Sequence changes in a nanobody designed against a bacterial metallopeptidase family protein

The starting design was a 118-residue nanobody (VHH) that had no reliably predicted position on its target, a bacterial metallopeptidase family protein.

Target sequence: MEREEFDLIVEQCWNELPEEWKKELEEANISYEIIDLATNEIAAKAGTSPWNLLGLFSGVPKTVRHKGFEPMAFPDRITVFRLPIMSRVFDIENLRKTIKHVLYHEIGHYFGLSEDELRQAQGDPL

Starting nanobody: QVQLQESGGGLVQAGGSLRLSCAGSGRTLSRYVMAWFRQAPGKEREFVSSIKRDDGSTVYRDSVKGRFTIARDNAANAVYLQMNSLKPEDTAVYYCAAKEPGSLYAYWGQGTQVTVSS

Backbone model:
Amino acid sequence: MEREEFDLIVEQCWNELPEEWKKELEEANISYEIIDLATNEIAAKAGTSPWNLLGLFSGVPKTVRHKGFEPMAFPDRITVFRLPIMSRVFDIENLRKTIKHVLYHEIGHYFGLSEDELRQAQGDPL
Amino acid sequence: QVQLQESGGGLVQAGGSLRLSCAGSGRTLSRYVMAWFRQAPGKEREFVSSIKRDDGSTVYRDSVKGRFTIARDNAANAVYLQMNSLKPEDTAVYYCAAKEPGSLYAYWGQGTQVTVSS
Repeated sequence: MEREEFDLIVEQCWNELPEEWKKELEEANISYEIIDLATNEIAAKAGTSPWNLLGLFSGVPKTVRHKGFEPMAFPDRITVFRLPIMSRVFDIENLRKTIKHVLYHEIGHYFGLSEDELRQAQGDPL
Repeated sequence: QVQLQESGGGLVQAGGSLRLSCAGSGRTLSRYVMAWFRQAPGKEREFVSSIKRDDGSTVYRDSVKGRFTIARDNAANAVYLQMNSLKPEDTAVYYCAAKEPGSLYAYWGQGTQVTVSS
């Protein structure tokens, strides 16, 4: 699958997110990016290896955004890692499900959800 | 173009071991990302493990990490899955699959049954 086709599918999955989430992310100036593979440094900070890192939220969670931190805001991004995802999927439907799962997971970290809460929410679009 | 044939499945007691083999013909497997998938009755097919073409790095689903080992043998034109400490939840049909980097898995074997009894 060409990189451009993968990118279009991620865009489609992003647009299919719950409207409440899309509105909040836009207001918070949080966007996504697509990178082929994490560096060793990035993956280690996430507690894993590059080929096991499918997505990442980089930024300040909602729960701490207004707690007196001055505007030293980093660029807030949700990163989708193409090659690890492609290593795990076997067809287009499975690819879409995997991308949606990754997006839900990383956006959930922005909202401050626990791993258990994220697991419960992934079968229920808000 | 490449054809894959799995072997080594069977019935094994919980705690036992099996070694699955995936033989390639038509093309060398060294050009592909190789993976194992599995599917239990009534469940979706799921990723088990992969081995990269370029650097030989391996990836495992969390539930098999530390118990399963994927290996490539270019001389035999084969890929293996060593499965140790088998559990009843590992019962499934195991599929060998191949893809070119950046593509979906286009080449599949017929599958081999693994049954783990308690």

All structures and outcomes were computed rather than measured, with each variant judged by how a structure prediction model scored its interface. Residues are numbered sequentially along each chain, not by an antibody scheme. Each variant was made from the best design so far, called the parent sequence.

The first variant combined Gly102Trp and Ser103His in the nanobody's third binding loop, CDR3, where neither original residue had assignable contacts. Predicted binding was weaker. The nanobody still lacked a dependable placement, so the structure offered no explanation.

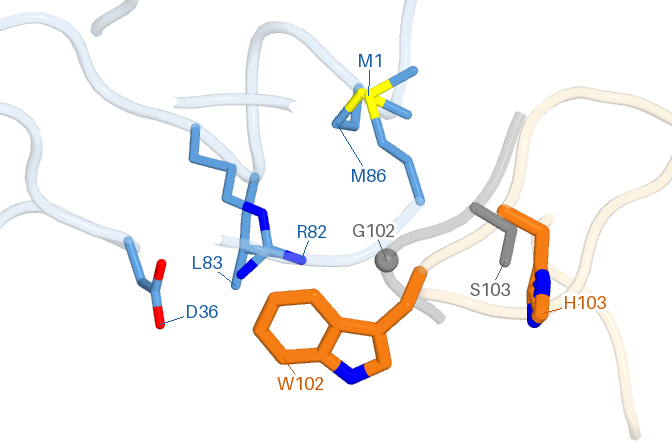
Gly102Trp and Ser103His, with old side chains in gray, new ones in orange, and target Met1, Asp36, Arg82, Leu83 and Met86 in blue. The close-ups each come from a single predicted structure, whose polar contacts are dashed; the discussion ignores those that don't recur across predictions.

The same two residues were next changed by Gly102Ser and Ser103Leu. This pair was also inferior by the score, and again no contacts could be trusted.

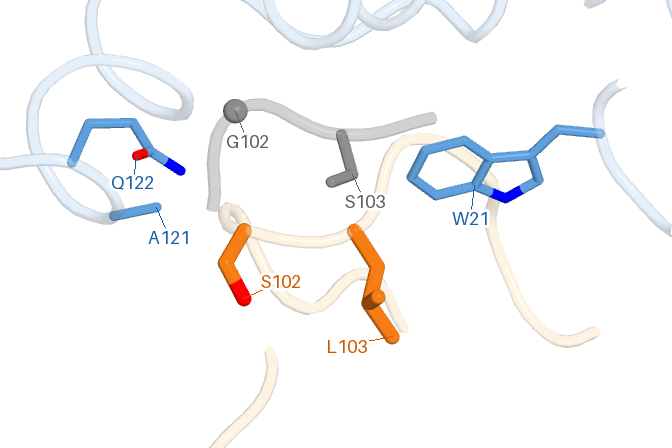
Gly102Ser and Ser103Leu near target Trp21, Ala121 and Gln122, with the old binder overlaid on the new pose.

Tyr105Leu replaced a CDR3 aromatic residue, which had no defined partner, with an aliphatic one. Predicted binding was essentially unchanged. Placement remained uncertain, and the starting design stayed the parent sequence.

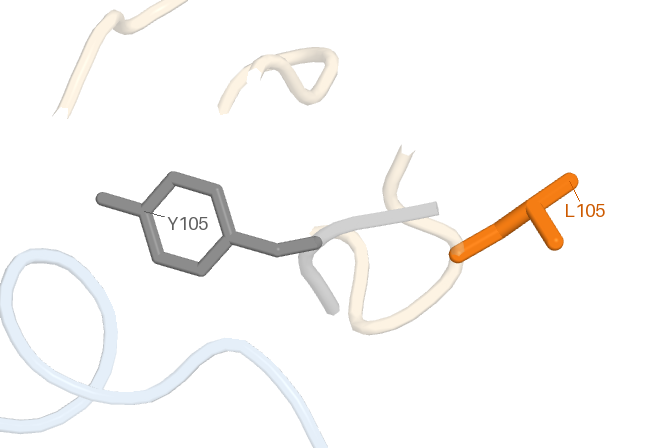
Tyr105Leu, with the old binder overlaid on the new pose.

Lys52Leu removed a positive charge from CDR2, at another position without established contacts. The modelled interaction got much stronger, and this variant became the parent sequence. The nanobody now adopted a defined pose, with Leu52 against target Trp51. A hydrophobic side chain probably suited the tryptophan's indole ring better than a long, flexible, charged one.

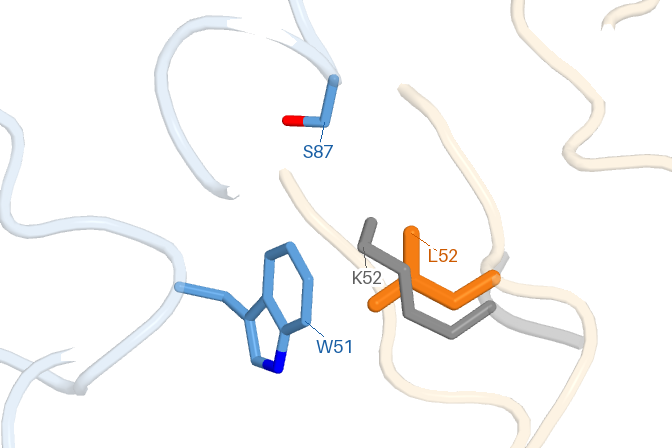
Lys52Leu beside target Trp51 and Ser87.

Arg31Asp and Val33Thr altered two CDR1 residues that made no consistent contact with the target. Together they were predicted to improve binding, and both were carried forward. Neither new residue engaged the target steadily, although binder Tyr105 gained packing against target Ser87. The benefit may have been indirect and could not be assigned to either change alone.

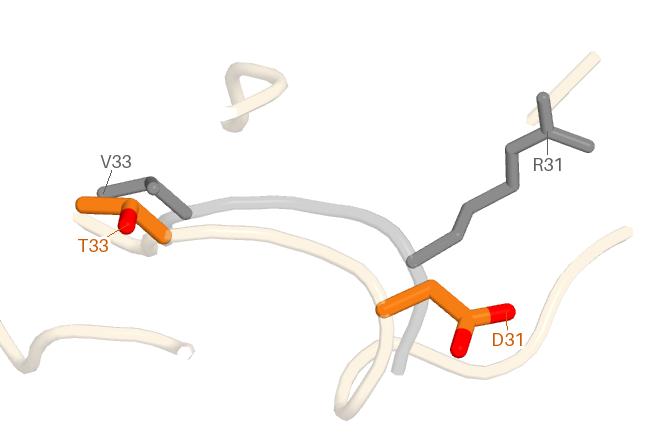
Arg31Asp and Val33Thr in the nanobody.

Ser103Gln and Leu104Arg were introduced together. Binder Ser103 had only grazed target Met1 and Met86, whereas Leu104 lay against target Met86, Val89, Phe90 and Asp91. The predicted effect was strongly negative, and the nanobody could no longer be placed reliably. A charge entering this largely hydrophobic patch was a plausible cause, though the glutamine may have contributed.

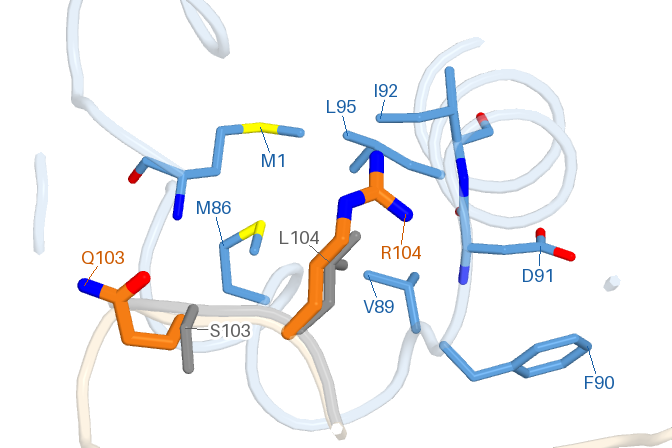
Ser103Gln and Leu104Arg overlaid on the earlier pose, near target Met1, Met86, Val89, Phe90 and Asp91.

Leu52Thr put a smaller, β-branched residue in place of the leucine that rested on target Trp51. The variant was superior by the score and became the parent sequence. Thr52 kept the contact, and binder Asp54 now also packed against the tryptophan. Threonine may have let the loop settle closer while still offering a methyl group to the ring.

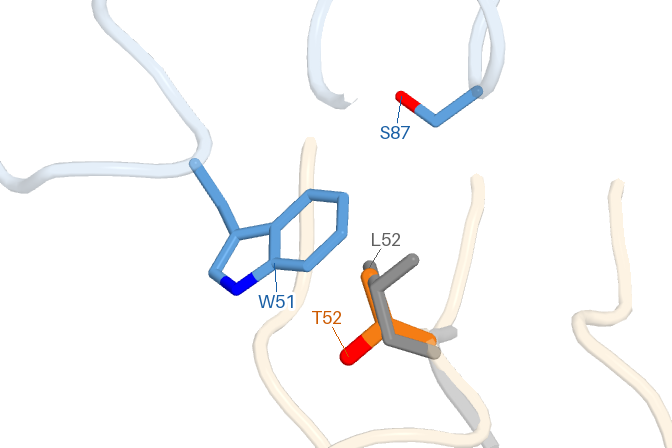
Leu52Thr beside target Trp51 and Ser87.

Thr52Ser removed that methyl group next to target Trp51 while keeping the hydroxyl. Predicted binding was much weaker. Ser52 scarcely reached the ring, binder Asp54 lost its contact with it, and binder Leu104 separated from target Val89. The methyl group therefore appeared to support packing beyond its immediate surroundings.

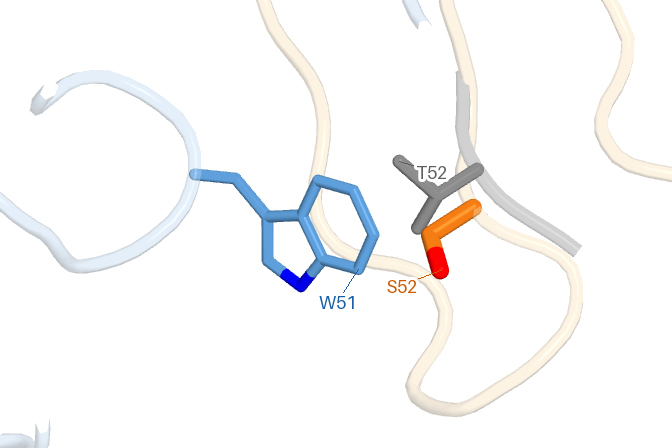
Thr52Ser beside target Trp51.

Leu104Arg was then made alone, replacing the leucine that sat on target Met86, Val89 and Asp91. It was predicted to impair binding severely, and no dependable pose remained. Arginine was thus sufficient to disrupt the modelled interface without any change at position 103. Despite the nearby target Asp91, the site seemed to favor nonpolar packing over a positive charge.

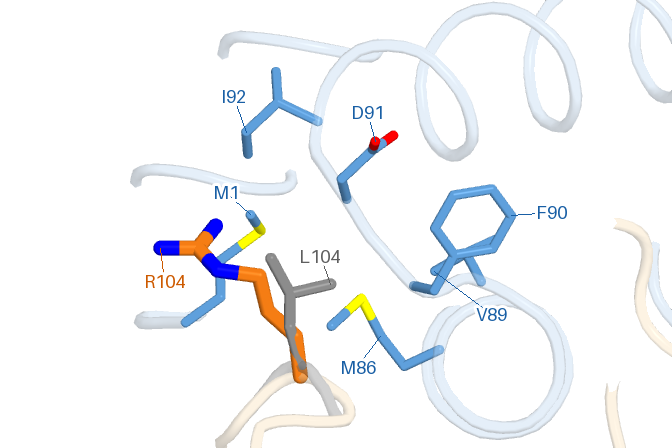
Leu104Arg overlaid on the earlier pose, among target Met86, Val89, Phe90 and Asp91.

Another variant paired Asp54Ile with Gly102Ile. Binder Asp54 had leaned on target Trp51, and Gly102 had formed a backbone-to-backbone hydrogen bond with target Met1. The modelled interaction got much weaker, and the placement became uncertain. A branched residue may have prevented a loop conformation open to glycine, but the loss of Asp54 could equally have been responsible.

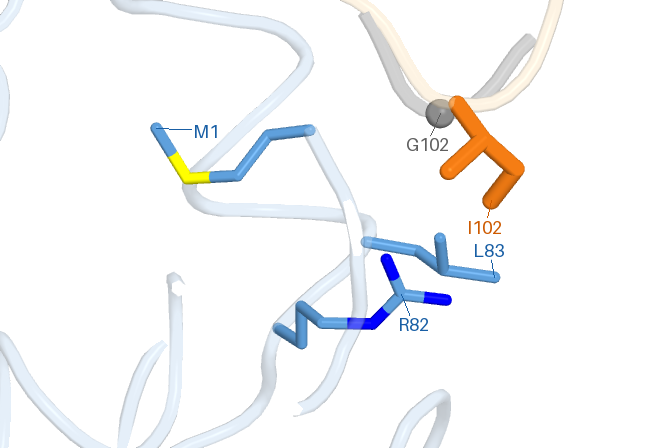
Gly102Ile overlaid on the earlier pose, near target Met1, Arg82 and Leu83.

Thr52Asp exchanged the threonine on target Trp51 for an acidic residue of similar size. The predicted effect was negative. Asp52 still packed against the ring, but binder Asp54 no longer did. The carboxylate was probably a poorer partner for the indole, and repulsion between the two aspartates may have shifted the loop.

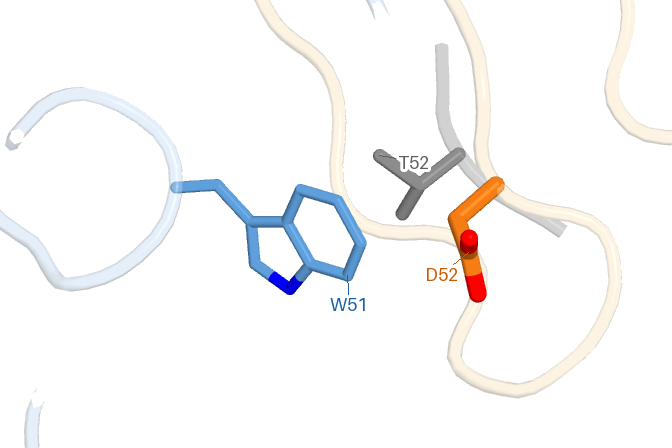
Thr52Asp beside target Trp51.

Ser57Lys and Leu104Val affected two contact regions, since binder Ser57 had touched target Trp51 and Leu104 had covered target Met86, Val89 and Asp91. This variant was far inferior by the score and had no trustworthy pose. Lysine might have crowded the tryptophan, or valine might have been too short for its patch, but the two effects were not separated.

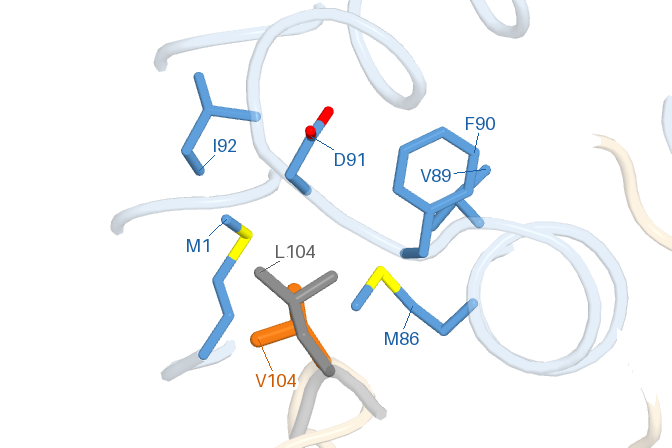
Leu104Val among target Met86, Val89, Phe90 and Asp91.

Ser103Ala removed the hydroxyl from a residue in marginal contact with target Met1 and Met86. The predicted effect was neutral, and the parent sequence was retained. Alanine brushed the same residues, suggesting that the hydroxyl contributed little.

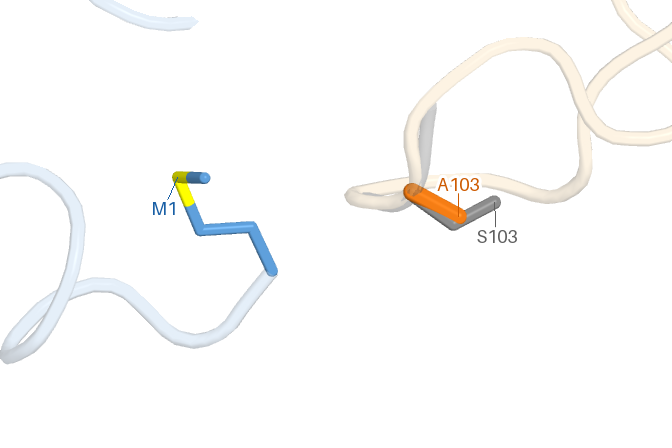
Ser103Ala near target Met1.

Ser57Arg was combined with Tyr105Gln. Binder Ser57 had lain against target Trp51, while Tyr105 had packed against target Ser87 and Val89 and hydrogen-bonded to the backbone of that serine. Predicted binding was far weaker. Arg57 still reached the tryptophan, but Gln105 had no stable partner. Binder Phe37, Arg45 and Thr52 lost their respective contacts with target Arg88, Phe90 and Trp51, while binder Ala35, Ser50 and Val59 gained contacts with target Phe90, Ser87 and Arg88. This suggested that the nanobody had shifted into a poorer fit, which either change could have caused.

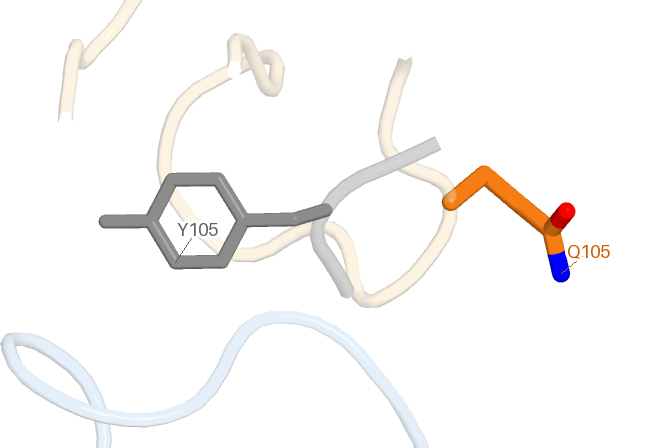
Tyr105Gln, with the old binder overlaid on the new pose.

Thr58Ser trimmed a CDR2 residue that only skimmed target Asn52. The modelled interaction stayed about as strong, and the change was not kept. Ser58 made the same slight contact, consistent with a peripheral role, and a new hydrogen bond between binder Asp55 and target Trp51 brought no evident benefit.

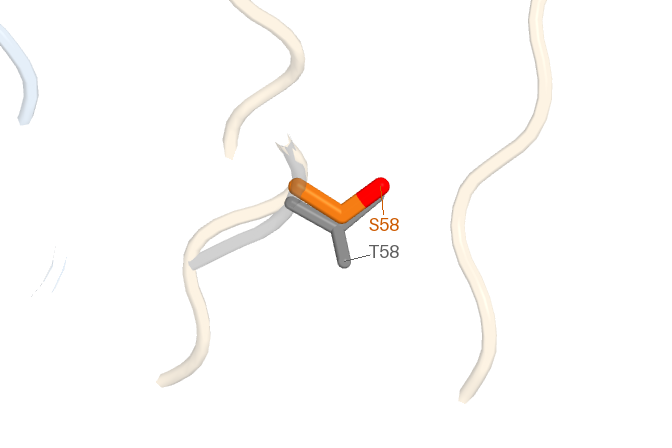
Thr58Ser in the nanobody.

Leu104Ile moved the branch point of the side chain lying on target Met86, Val89 and Asp91. It was predicted to impair binding. Ile104 met target Phe90 instead of those residues. Because the two isomers are alike in size and hydrophobicity, shape was the likely difference.

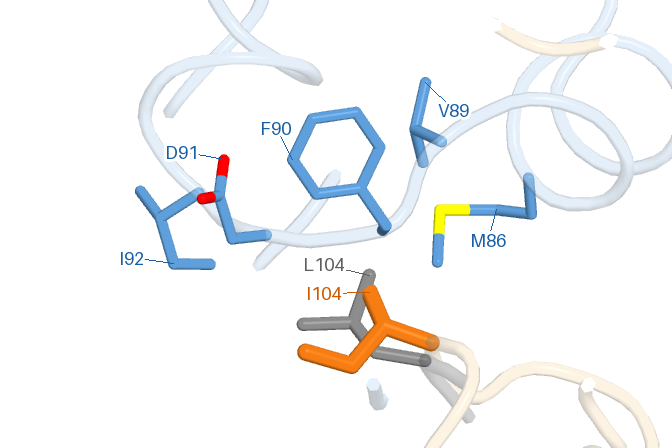
Leu104Ile among target Met86, Val89, Phe90, Asp91 and Ile92.

Tyr105Val replaced the tyrosine that packed against target Ser87 and Val89 and bonded to the serine's backbone. The variant was inferior by the score. Val105 made no persistent contact, and binder Phe37, Arg45 and Val59 came away from target Arg88, Phe90 and Trp51, respectively. New contacts from binder Ala35, Ser50 and Ser57 did not compensate. The rearrangement resembled that in the variant containing Tyr105Gln, suggesting that the tyrosine helped hold this orientation.

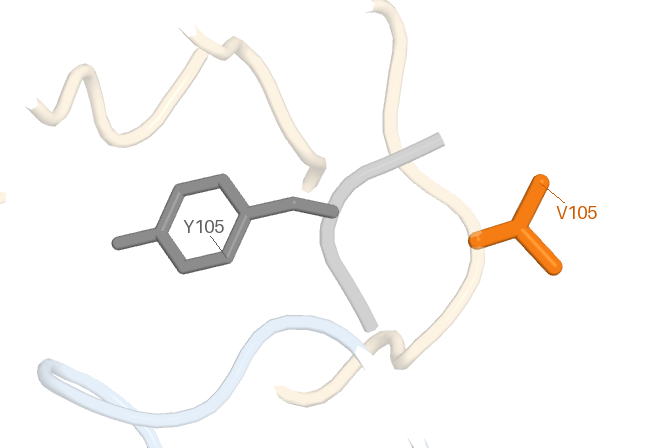
Tyr105Val, with the old binder overlaid on the new pose.

The best design overall was the parent sequence established by Leu52Thr, which differed from the start by Arg31Asp, Val33Thr and Lys52Thr. Its predicted binding was much stronger than that of the starting design, and its interface was modelled with moderate confidence.

Final nanobody: QVQLQESGGGLVQAGGSLRLSCAGSGRTLSDYTMAWFRQAPGKEREFVSSITRDDGSTVYRDSVKGRFTIARDNAANAVYLQMNSLKPEDTAVYYCAAKEPGSLYAYWGQGTQVTVSS

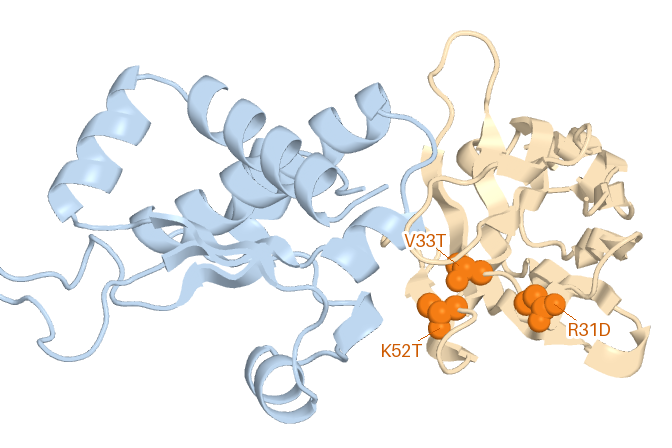
The final complex, with the target in pale blue, the nanobody in pale orange, and the side chains that differ from the start as orange spheres.

Taken together, the predictions favored a binder that engaged both target Trp51 and the target segment from Met86 to Asp91. Binder Thr52, Asp54, Ser57 and Val59 gathered around the tryptophan, while Leu104 and Tyr105 covered the segment and Gly102 bonded to the backbone of target Met1. The framework also contributed: binder Phe37 and Phe47 packed against target Arg88, and binder Phe37, Arg45 and Trp108 against target Phe90. Binder Glu44 and Asp62 formed salt bridges with target Lys97 and Arg119, respectively.

Among the side chains tried, the predictions preferred a compact, uncharged one with some nonpolar surface at binder position 52, best supplied by threonine. They also favored leucine's particular shape at 104, tyrosine's ring and hydrogen bond at 105, and Asp31 and Thr33 as a pair, while positions 58 and 103 tolerated small substitutions. They argued against serine or a charged residue at 52, arginine or isoleucine at 104, and valine at 105. Bulkier residues at 57 and 102 also appeared unfavorable, although that evidence came only from paired changes.